User: The target is an SRPBCC domain-containing protein.

Target sequence: MPEVSASIDVPAPPSVVWRVLTDVDAYPQWNTLLSVDGEFAVGEAVAARLSVPGLPTVSFSPEITVIEPARELRWRSRLFGYDAEHSFLLVPQNDGTTRFVQHETIDGPFAGRIVDRLGRRMRRGFEQMNVGLRRRATELTER

Starting binder: GIDFDVDLDALSLEELMDVMYDVLDSFDEKGEKDLGNEEYSRKLQFLAEVYDKIAKKFAAQGDTKDADYMYDRKRQVSDAYEGRQRKKAAQ

Computed backbone of the complex, before any changes:
């Protein structure tokens, strides 16, 4: 199954990273990839805008499928006749920090072509969001 | 480069999808940030035309959900073009 993934090490515990991820009202201050209106609740959709670097911004309505506090937020959406599933994973590390992973899988007749043609751009968008999240989470933990 | 003069009506759905991906892959951040970049603006207009033709292919096959999705993408990119032109005119 075609997939795109990016990760970053965040010097903050998973609870702090989770707070950054789920405080959607603050996204304009740090999140270059996504803007989100609504609250995350399993089985409900949010209004989202996706800004992959260089590409026109896309509005979509992902449906939340998993909420595991401080561990995983997952949603799915339909794009160009195929399904996309996106996971935000918070992997606790032995030293109390977090590895933050964005992972997307794409299913459908054109999924391979999408990843082949746009995968690097999508990964760059994930990476830019990851850097912003790390910066924001670090600020919240520093005194 | 992108062939903006290609006859989209002569293309199959698969060929239209390839054109769509070629256009999407051709966008860059420099062009996006430079409101005076006429090629970026032209790509937005062309992408709207490509989405329209894809939507019509889906509709002709009875795939109304996918057709409606592509018409929504057309509307969004058309709005992006118009917003960009308004910002450019305000400079």
């Amino acid at each position: 199954m075609p997939e795109v993934s990016a990760s970053i090490d965040v010097p903050a515990p998973p609870s702090v990273v989770w707070r950054v991820l789920t405080d959607v009202d603050a996204y304009p201050q740090w999140n270059t990839l996504l803007s989100v209106d609504g609250e995350f609740a399993v089985g409900e959709a949010v209004a989202a805008r996706l800004s992959v670097p260089g590409l026109p911004t896309v509005s979509f309505s992902p449906e939340i499928t998993v909420i595991e506090p401080a561990r995983e937020l997952r949603w799915r959406s339909r794009l160009f006749g195929y399904d996309a599933e996106h996971s935000f994973l918070l992997v606790p590390q032995n030293d109390g920090t977090t590895r933050f992973v964005q992972h997307e899988t794409i299913d459908g007749p054109f999924a391979g072509r999408i990843v082949d043609r746009l995968g690097r751009r999508m990964r760059r968008g994930f990476e830019q969001m990851n850097v912003g999240l790390r910066r924001r989470a670090t600020e919240l933990t520093e005194r | 480069g992108i062939d903006f003069d290609v006859d989209l009506d002569a293309l199959s759905l698969e060929e239209l999808m390839d054109v769509m991906y070629d256009v999407l892959d051709s966008f860059d951040e420099k062009g996006e940030k430079d409101l005076g970049n006429e090629e970026y603006s032209r790509k937005l207009q062309f992408l709207a035309e490509v989405y329209d033709k894809i939507a019509k292919k889906f509709a002709a096959q009875g795939d109304t959900k996918d057709a409606d999705y592509m018409y929504d993408r057309k509307r969004q990119v058309s709005d992006a073009y118009e917003g960009r032109q308004r910002k450019k005119a305000a400079q």

Advisor: All structures here, and all verdicts on whether binding rises, falls or holds, are computed rather than measured.

User: Is it correct that the binder variant p.Met17Ile outperforms the starting baseline?

Advisor: No, predicted performance is on par, so Met17 stays. Both side chains rest against the target's Phe110 from helix 1, suggesting that isoleucine supplies a comparable hydrophobic contact.

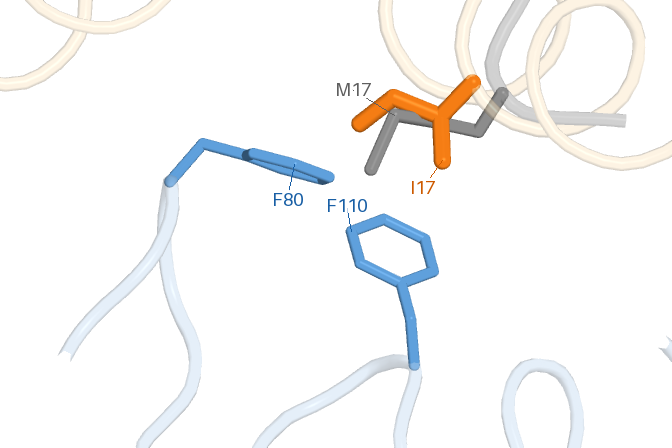
The p.Met17Ile site, with the old side chain in gray, the new one in orange, and target Phe80 and Phe110 in blue. Each close-up shows one of several predicted models, with close polar atoms joined by dashes; the description keeps to bonds found in a majority of the models.

User: Could you tell me whether p.Ser26Glu makes a weaker binder?

Advisor: Yes, far weaker by prediction. Ser26, in helix 1, only grazes target Arg121. Glutamate might seem a natural partner for that arginine, but the variant has no reliably modelled binding position, leaving the cause unclear.

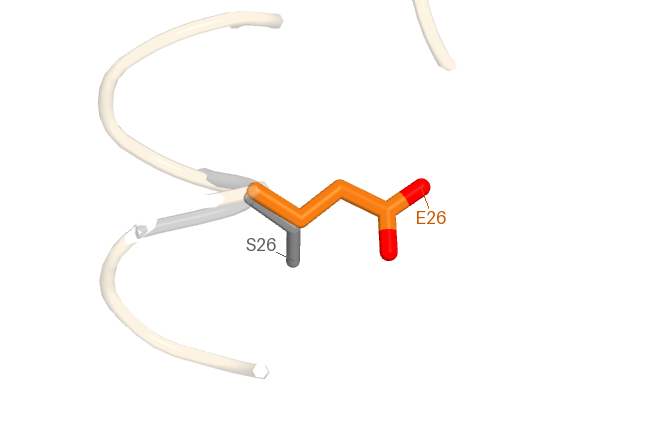
The p.Ser26Glu site, with no target residue near enough to draw.

User: Should I expect p.Phe27Tyr/p.Arg73Glu to boost binding?

Advisor: No, expect a steep decline. In the baseline, loop residue Phe27 lies against target Leu55 and Pro56 and makes a backbone hydrogen bond to target Arg121. Arg73, in helix 4, hydrogen-bonds to the backbone of target Ser59. The variant cannot be placed confidently, and neither mutation can be blamed alone.

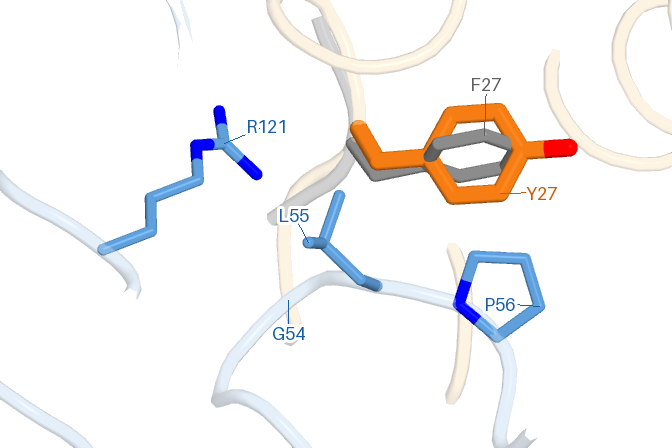
The p.Phe27Tyr site with target Gly54, Leu55, Pro56 and Arg121.

User: Does p.Met17Val outperform the baseline?

Advisor: No, it is predicted to underperform. Valine keeps the contact with target Phe110 and adds target Phe80, so the contacts do not explain the drop. Since isoleucine is tolerated, valine's smaller size may matter more than its branching.

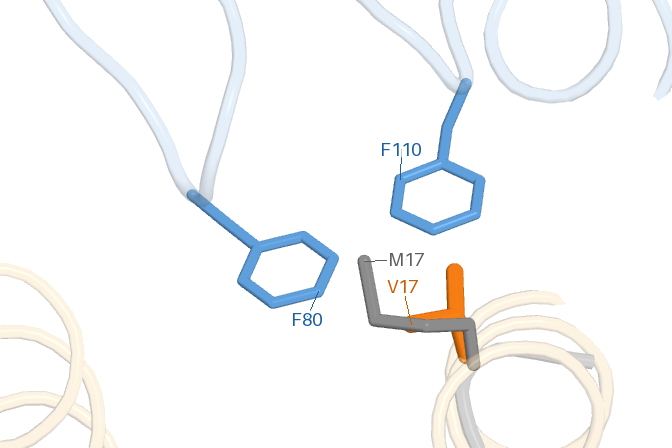
The p.Met17Val site with target Phe80 and Phe110.

User: I wonder whether p.Leu24Met/p.Ser26Val weakens binding.

Advisor: Yes, predicted binding is much weaker. Leu24, in helix 1, normally nestles against target Leu55 and Leu118, and the variant yields no dependable bound arrangement. Disturbing that hydrophobic fit or replacing the small Ser26 could be responsible.

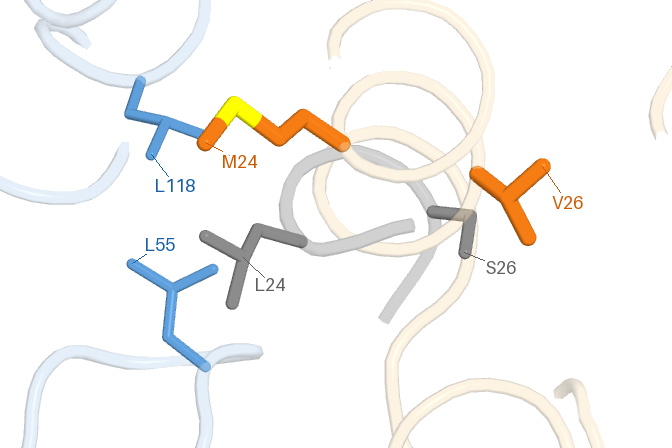
The p.Leu24Met/p.Ser26Val sites with target Leu55 and Leu118.

User: Is a boost likely from p.Ser26Trp?

Advisor: No, expect a large decline, again without a trustworthy model of the complex. Charged and aromatic replacements both fare badly on their own, so binder position 26 may need a small residue despite its marginal target contact.

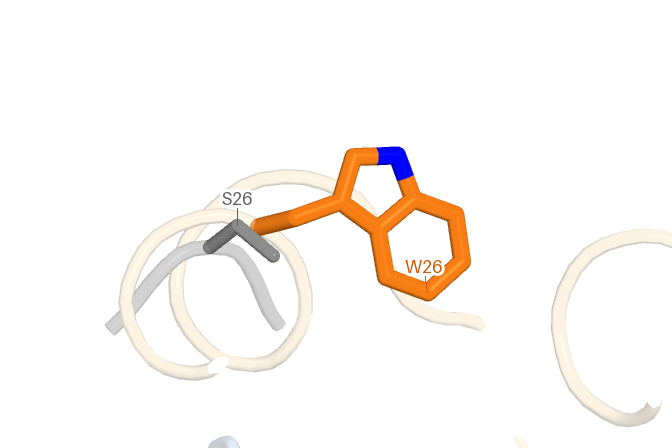
The p.Ser26Trp site, with no target residue within drawing range.

User: Is it correct to say that p.Arg73Asp outperforms the baseline?

Advisor: Correct, it does in the prediction, and it becomes the baseline. Binder position 73 gives up its hydrogen bond to target Ser59 and just brushes target Phe80 and Gly81. Binder Tyr21 replaces Tyr69 in bonding to the Phe80 backbone, while binder Phe27 and Tyr69 lose their packing against target Pro56 and Leu79, respectively.

Removing a positive charge may suit this arginine-rich surface. If so, the earlier decline with Glu73 could reflect its longer side chain or the accompanying Tyr27.

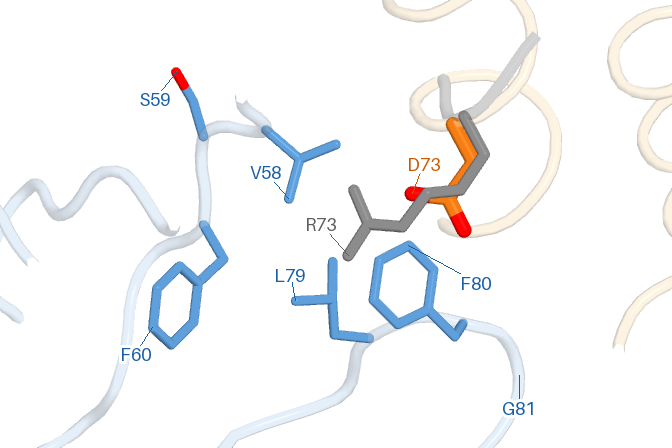
The p.Arg73Asp site with target Val58, Ser59, Phe60, Leu79, Phe80 and Gly81.

User: Might p.Asp73Gly/p.Gly83Glu make this a weaker binder?

Advisor: Not weaker; it is predicted to be far stronger, and both mutations carry forward. Gly73, like the aspartate, only skims target Phe80 and Gly81. Farther along helix 4, Glu83 forms a salt bridge with target Arg49, where glycine has no lasting contact.

Packing also changes: binder Met17 gains target Pro109, binder Met20 moves from target Phe80 to Tyr82, and binder Phe27 from target Leu55 to Pro56. Binder Tyr21 loses its bond to Phe80. Both the extra room at 73 and the new contact at 83 may help, but this step cannot separate them.

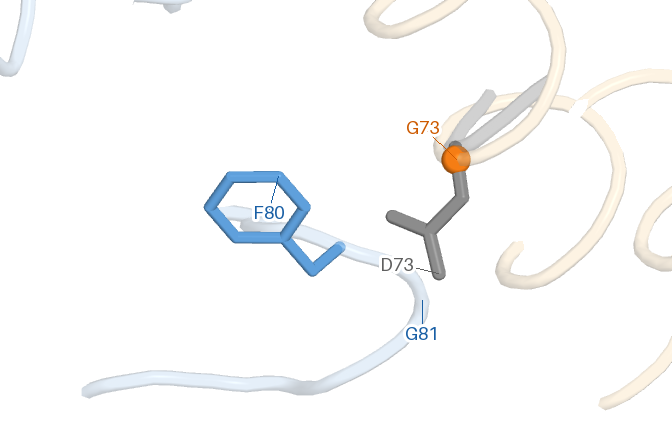
The p.Asp73Gly site with target Phe80 and Gly81, the old binder overlaid on the new pose.

User: Should I expect p.Ile2Phe to improve binding?

Advisor: No, expect no change, and the baseline stands. Neither residue at this loop position holds a contact with the target, so the ring apparently has nothing to engage.

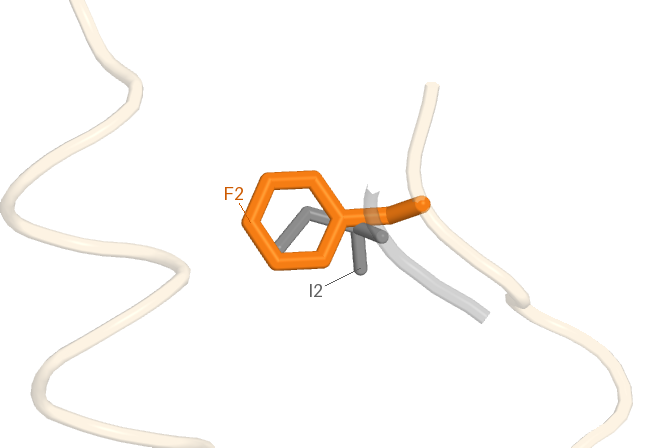
The p.Ile2Phe site, with no target residue close enough to show.

User: Would p.Leu24Ile/p.Asp28Gly outperform the baseline?

Advisor: No, it underperforms in the prediction. Binder Leu24 now contacts target Phe80 and Leu118, whereas isoleucine keeps only Leu118. In the binder's loop, Asp28 grazes target Gly54, and glycine grazes both that residue and target Arg121. Lost hydrophobic packing or a looser loop could account for the decline.

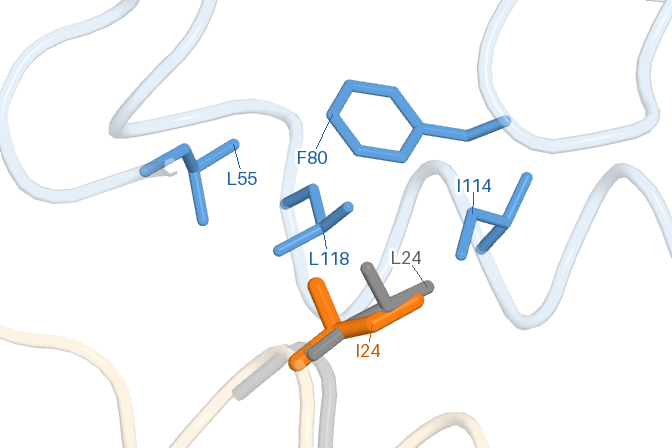
The p.Leu24Ile site with target Leu55, Phe80, Ile114 and Leu118.

User: Can you tell me if p.Asp72Leu weakens the binder?

Advisor: Not weaker, just equivalent as modelled, so Asp72 stays. Leucine loses this helix 4 position's salt bridge with target Arg78 but still leans against that arginine, suggesting the charge pairing is dispensable.

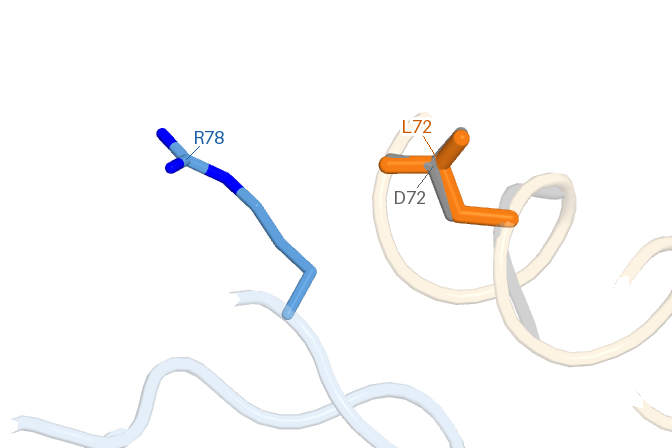
The p.Asp72Leu site with target Arg78.

User: Should p.Glu83Phe boost binding?

Advisor: No, expect about the same, and Glu83 is kept. Phenylalanine trades the salt bridge with target Arg49 for packing against it. Aromatic rings can associate favorably with arginine, which may compensate.

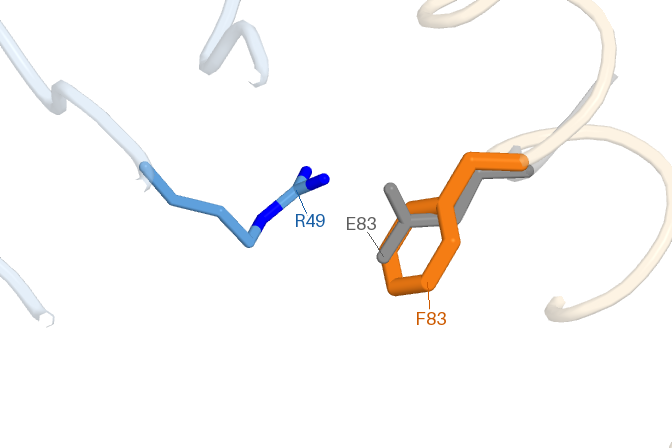
The p.Glu83Phe site with target Arg49.

User: Is it fair to say that p.Glu29Lys/p.Glu83Asp beats the baseline?

Advisor: No, the two are predicted to be on par, and neither mutation is kept. Glu29, in helix 2, sits against target Pro53, while lysine only brushes target Gly54 and Thr57. The binder's Asp83 preserves the salt bridge to target Arg49, so a shorter acid appears to reach it too.

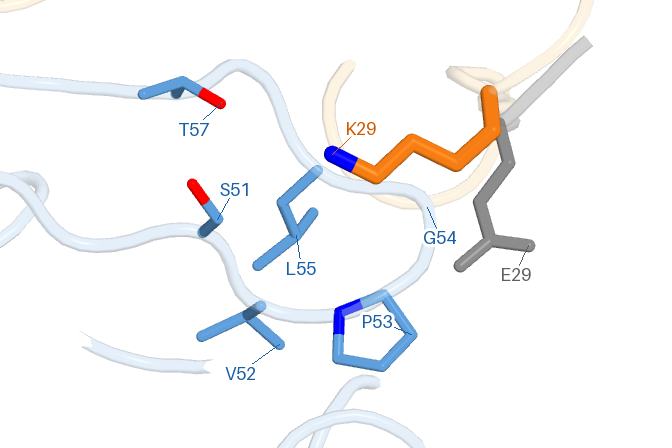
The p.Glu29Lys site with target Ser51, Val52, Pro53, Gly54, Leu55 and Thr57.

User: I wonder if p.Tyr51Leu gives a weaker binder.

Advisor: Yes, weaker by prediction. Tyr51, in helix 3, both presses against target Phe80 and hydrogen-bonds to its backbone. Leucine lacks the ring and hydroxyl and hardly reaches it. Binder Val77 picks up contact with Phe80, but binder Asp25 loses its salt bridge to target Arg121. Tyrosine's double role seems hard to replace.

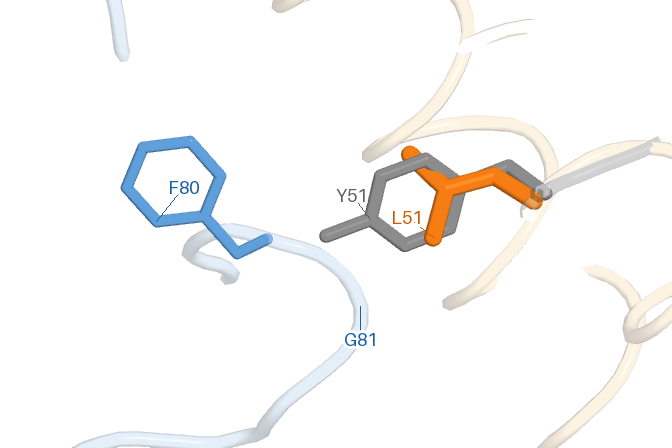
The p.Tyr51Leu site with target Phe80 and Gly81.

User: Should I expect a gain from p.Asp25Gln/p.Gly73His?

Advisor: No, expect a sharp decline. Asp25, in helix 1, forms salt bridges with target Arg117 and Arg121; neutral glutamine retains only the backbone hydrogen bond to Arg121. His73 adds bulk against target Phe80, and the binder shifts.

Binder Glu14, Asp18 and Phe27 gain contacts with target Arg113, Arg117 and Leu55, respectively, while binder Met17, Met20 and Glu32 lose theirs with target Pro109, Tyr82 and the Thr57 backbone. Lost charge pairing, crowding or both could be the cause.

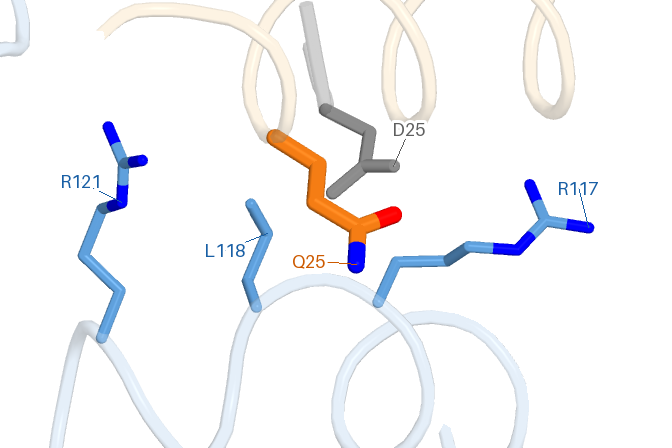
The p.Asp25Gln site with target Arg117, Leu118 and Arg121.

User: Does p.Met70Ile/p.Asp72Trp outperform the baseline?

Advisor: No, computed performance is level, so the baseline holds. In helix 4, isoleucine loosens methionine's contact with target Gly81 and Pro109. Tryptophan still lies against target Arg78 but cannot form a salt bridge. Binder Asp68 forms one instead, perhaps offsetting the loss.

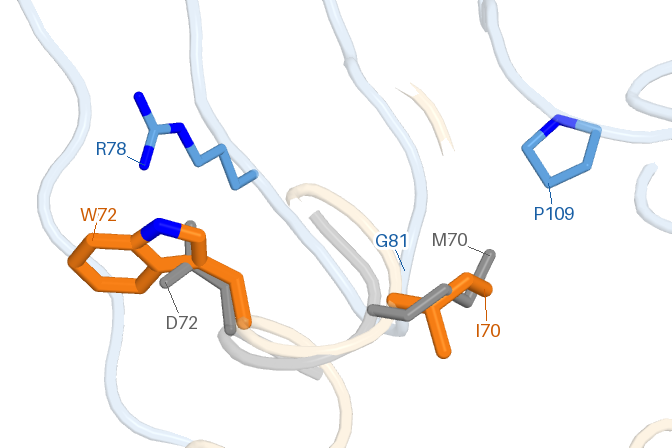
The p.Met70Ile/p.Asp72Trp sites with target Arg78, Gly81 and Pro109.

User: Could you say whether p.Tyr69Arg weakens binding?

Advisor: It is predicted to strengthen it, in fact, and Arg69 joins the baseline. Tyrosine at this helix 4 position rests against the target's Arg78 and Asp83. Arginine forms salt bridges with the target's Asp83 and Asp107 and contacts its Arg78 and Gly108. Pairing with those acids seems to outweigh the repulsion from Arg78.

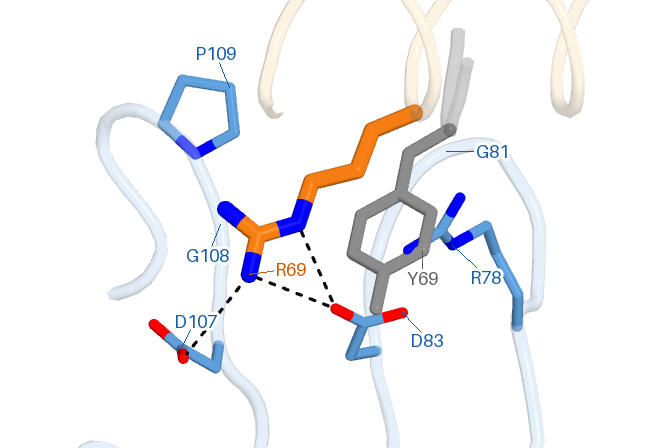
The p.Tyr69Arg site with target Arg78, Gly81, Asp83, Asp107, Gly108 and Pro109.

User: Is p.Asp22Asn likely to boost binding?

Advisor: No, expect no change, and Asp22 remains. Its salt bridge from helix 1 to target Arg117 becomes a hydrogen bond, which may suffice while binder Asp25 still offers that arginine a negative charge.

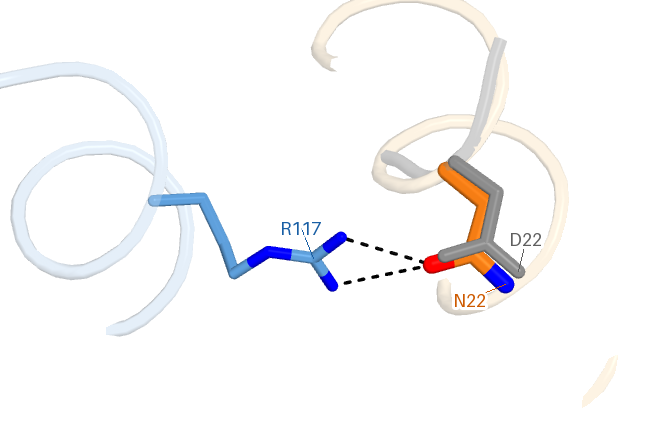
The p.Asp22Asn site with target Arg117.

User: Which design is best overall?

Advisor: The one carrying p.Tyr69Arg/p.Arg73Gly/p.Gly83Glu. It is predicted to bind far better than the start, with a confidently modelled interface.

Its sequence: GIDFDVDLDALSLEELMDVMYDVLDSFDEKGEKDLGNEEYSRKLQFLAEVYDKIAKKFAAQGDTKDADRMYDGKRQVSDAYEERQRKKAAQ

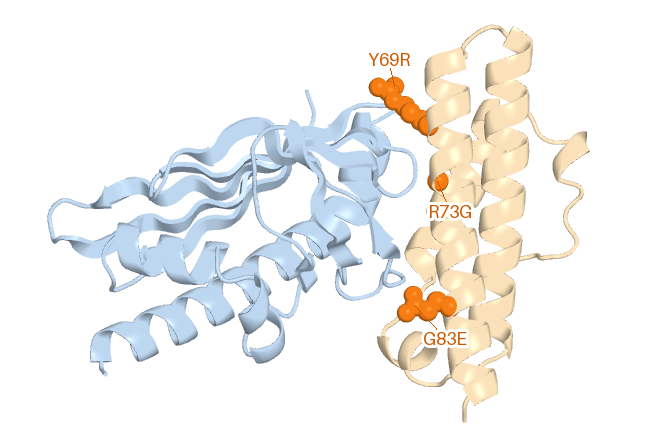
The whole final complex, with the target pale blue, the binder pale orange, and side chains that differ from the start as orange spheres.

User: What does this target want from a binder?

Advisor: The predictions favor hydrophobic packing supported by complementary charges. On the binder, that means leucine at 24 against target Phe80 and Leu118, tyrosine at 51 to cover and hydrogen-bond Phe80, and methionine or isoleucine at 17 against target Phe110. Binder Asp25 pairs with target Arg117 and Arg121, and binder Arg69 with target Asp83 and Asp107. Positions 24 and 25 change only in paired mutations, so their importance is less certain.

The predictions also favor binder Gly73 together with a residue at 83 that reaches target Arg49, whether an acid or phenylalanine. Binder positions 2, 22 and 72 tolerate the replacements tried.

They disfavor enlarging binder Ser26, valine at 17 and leucine at 51. Tyrosine at 27, glutamine at 25 and histidine at 73 also warrant caution, though each appears only alongside another mutation.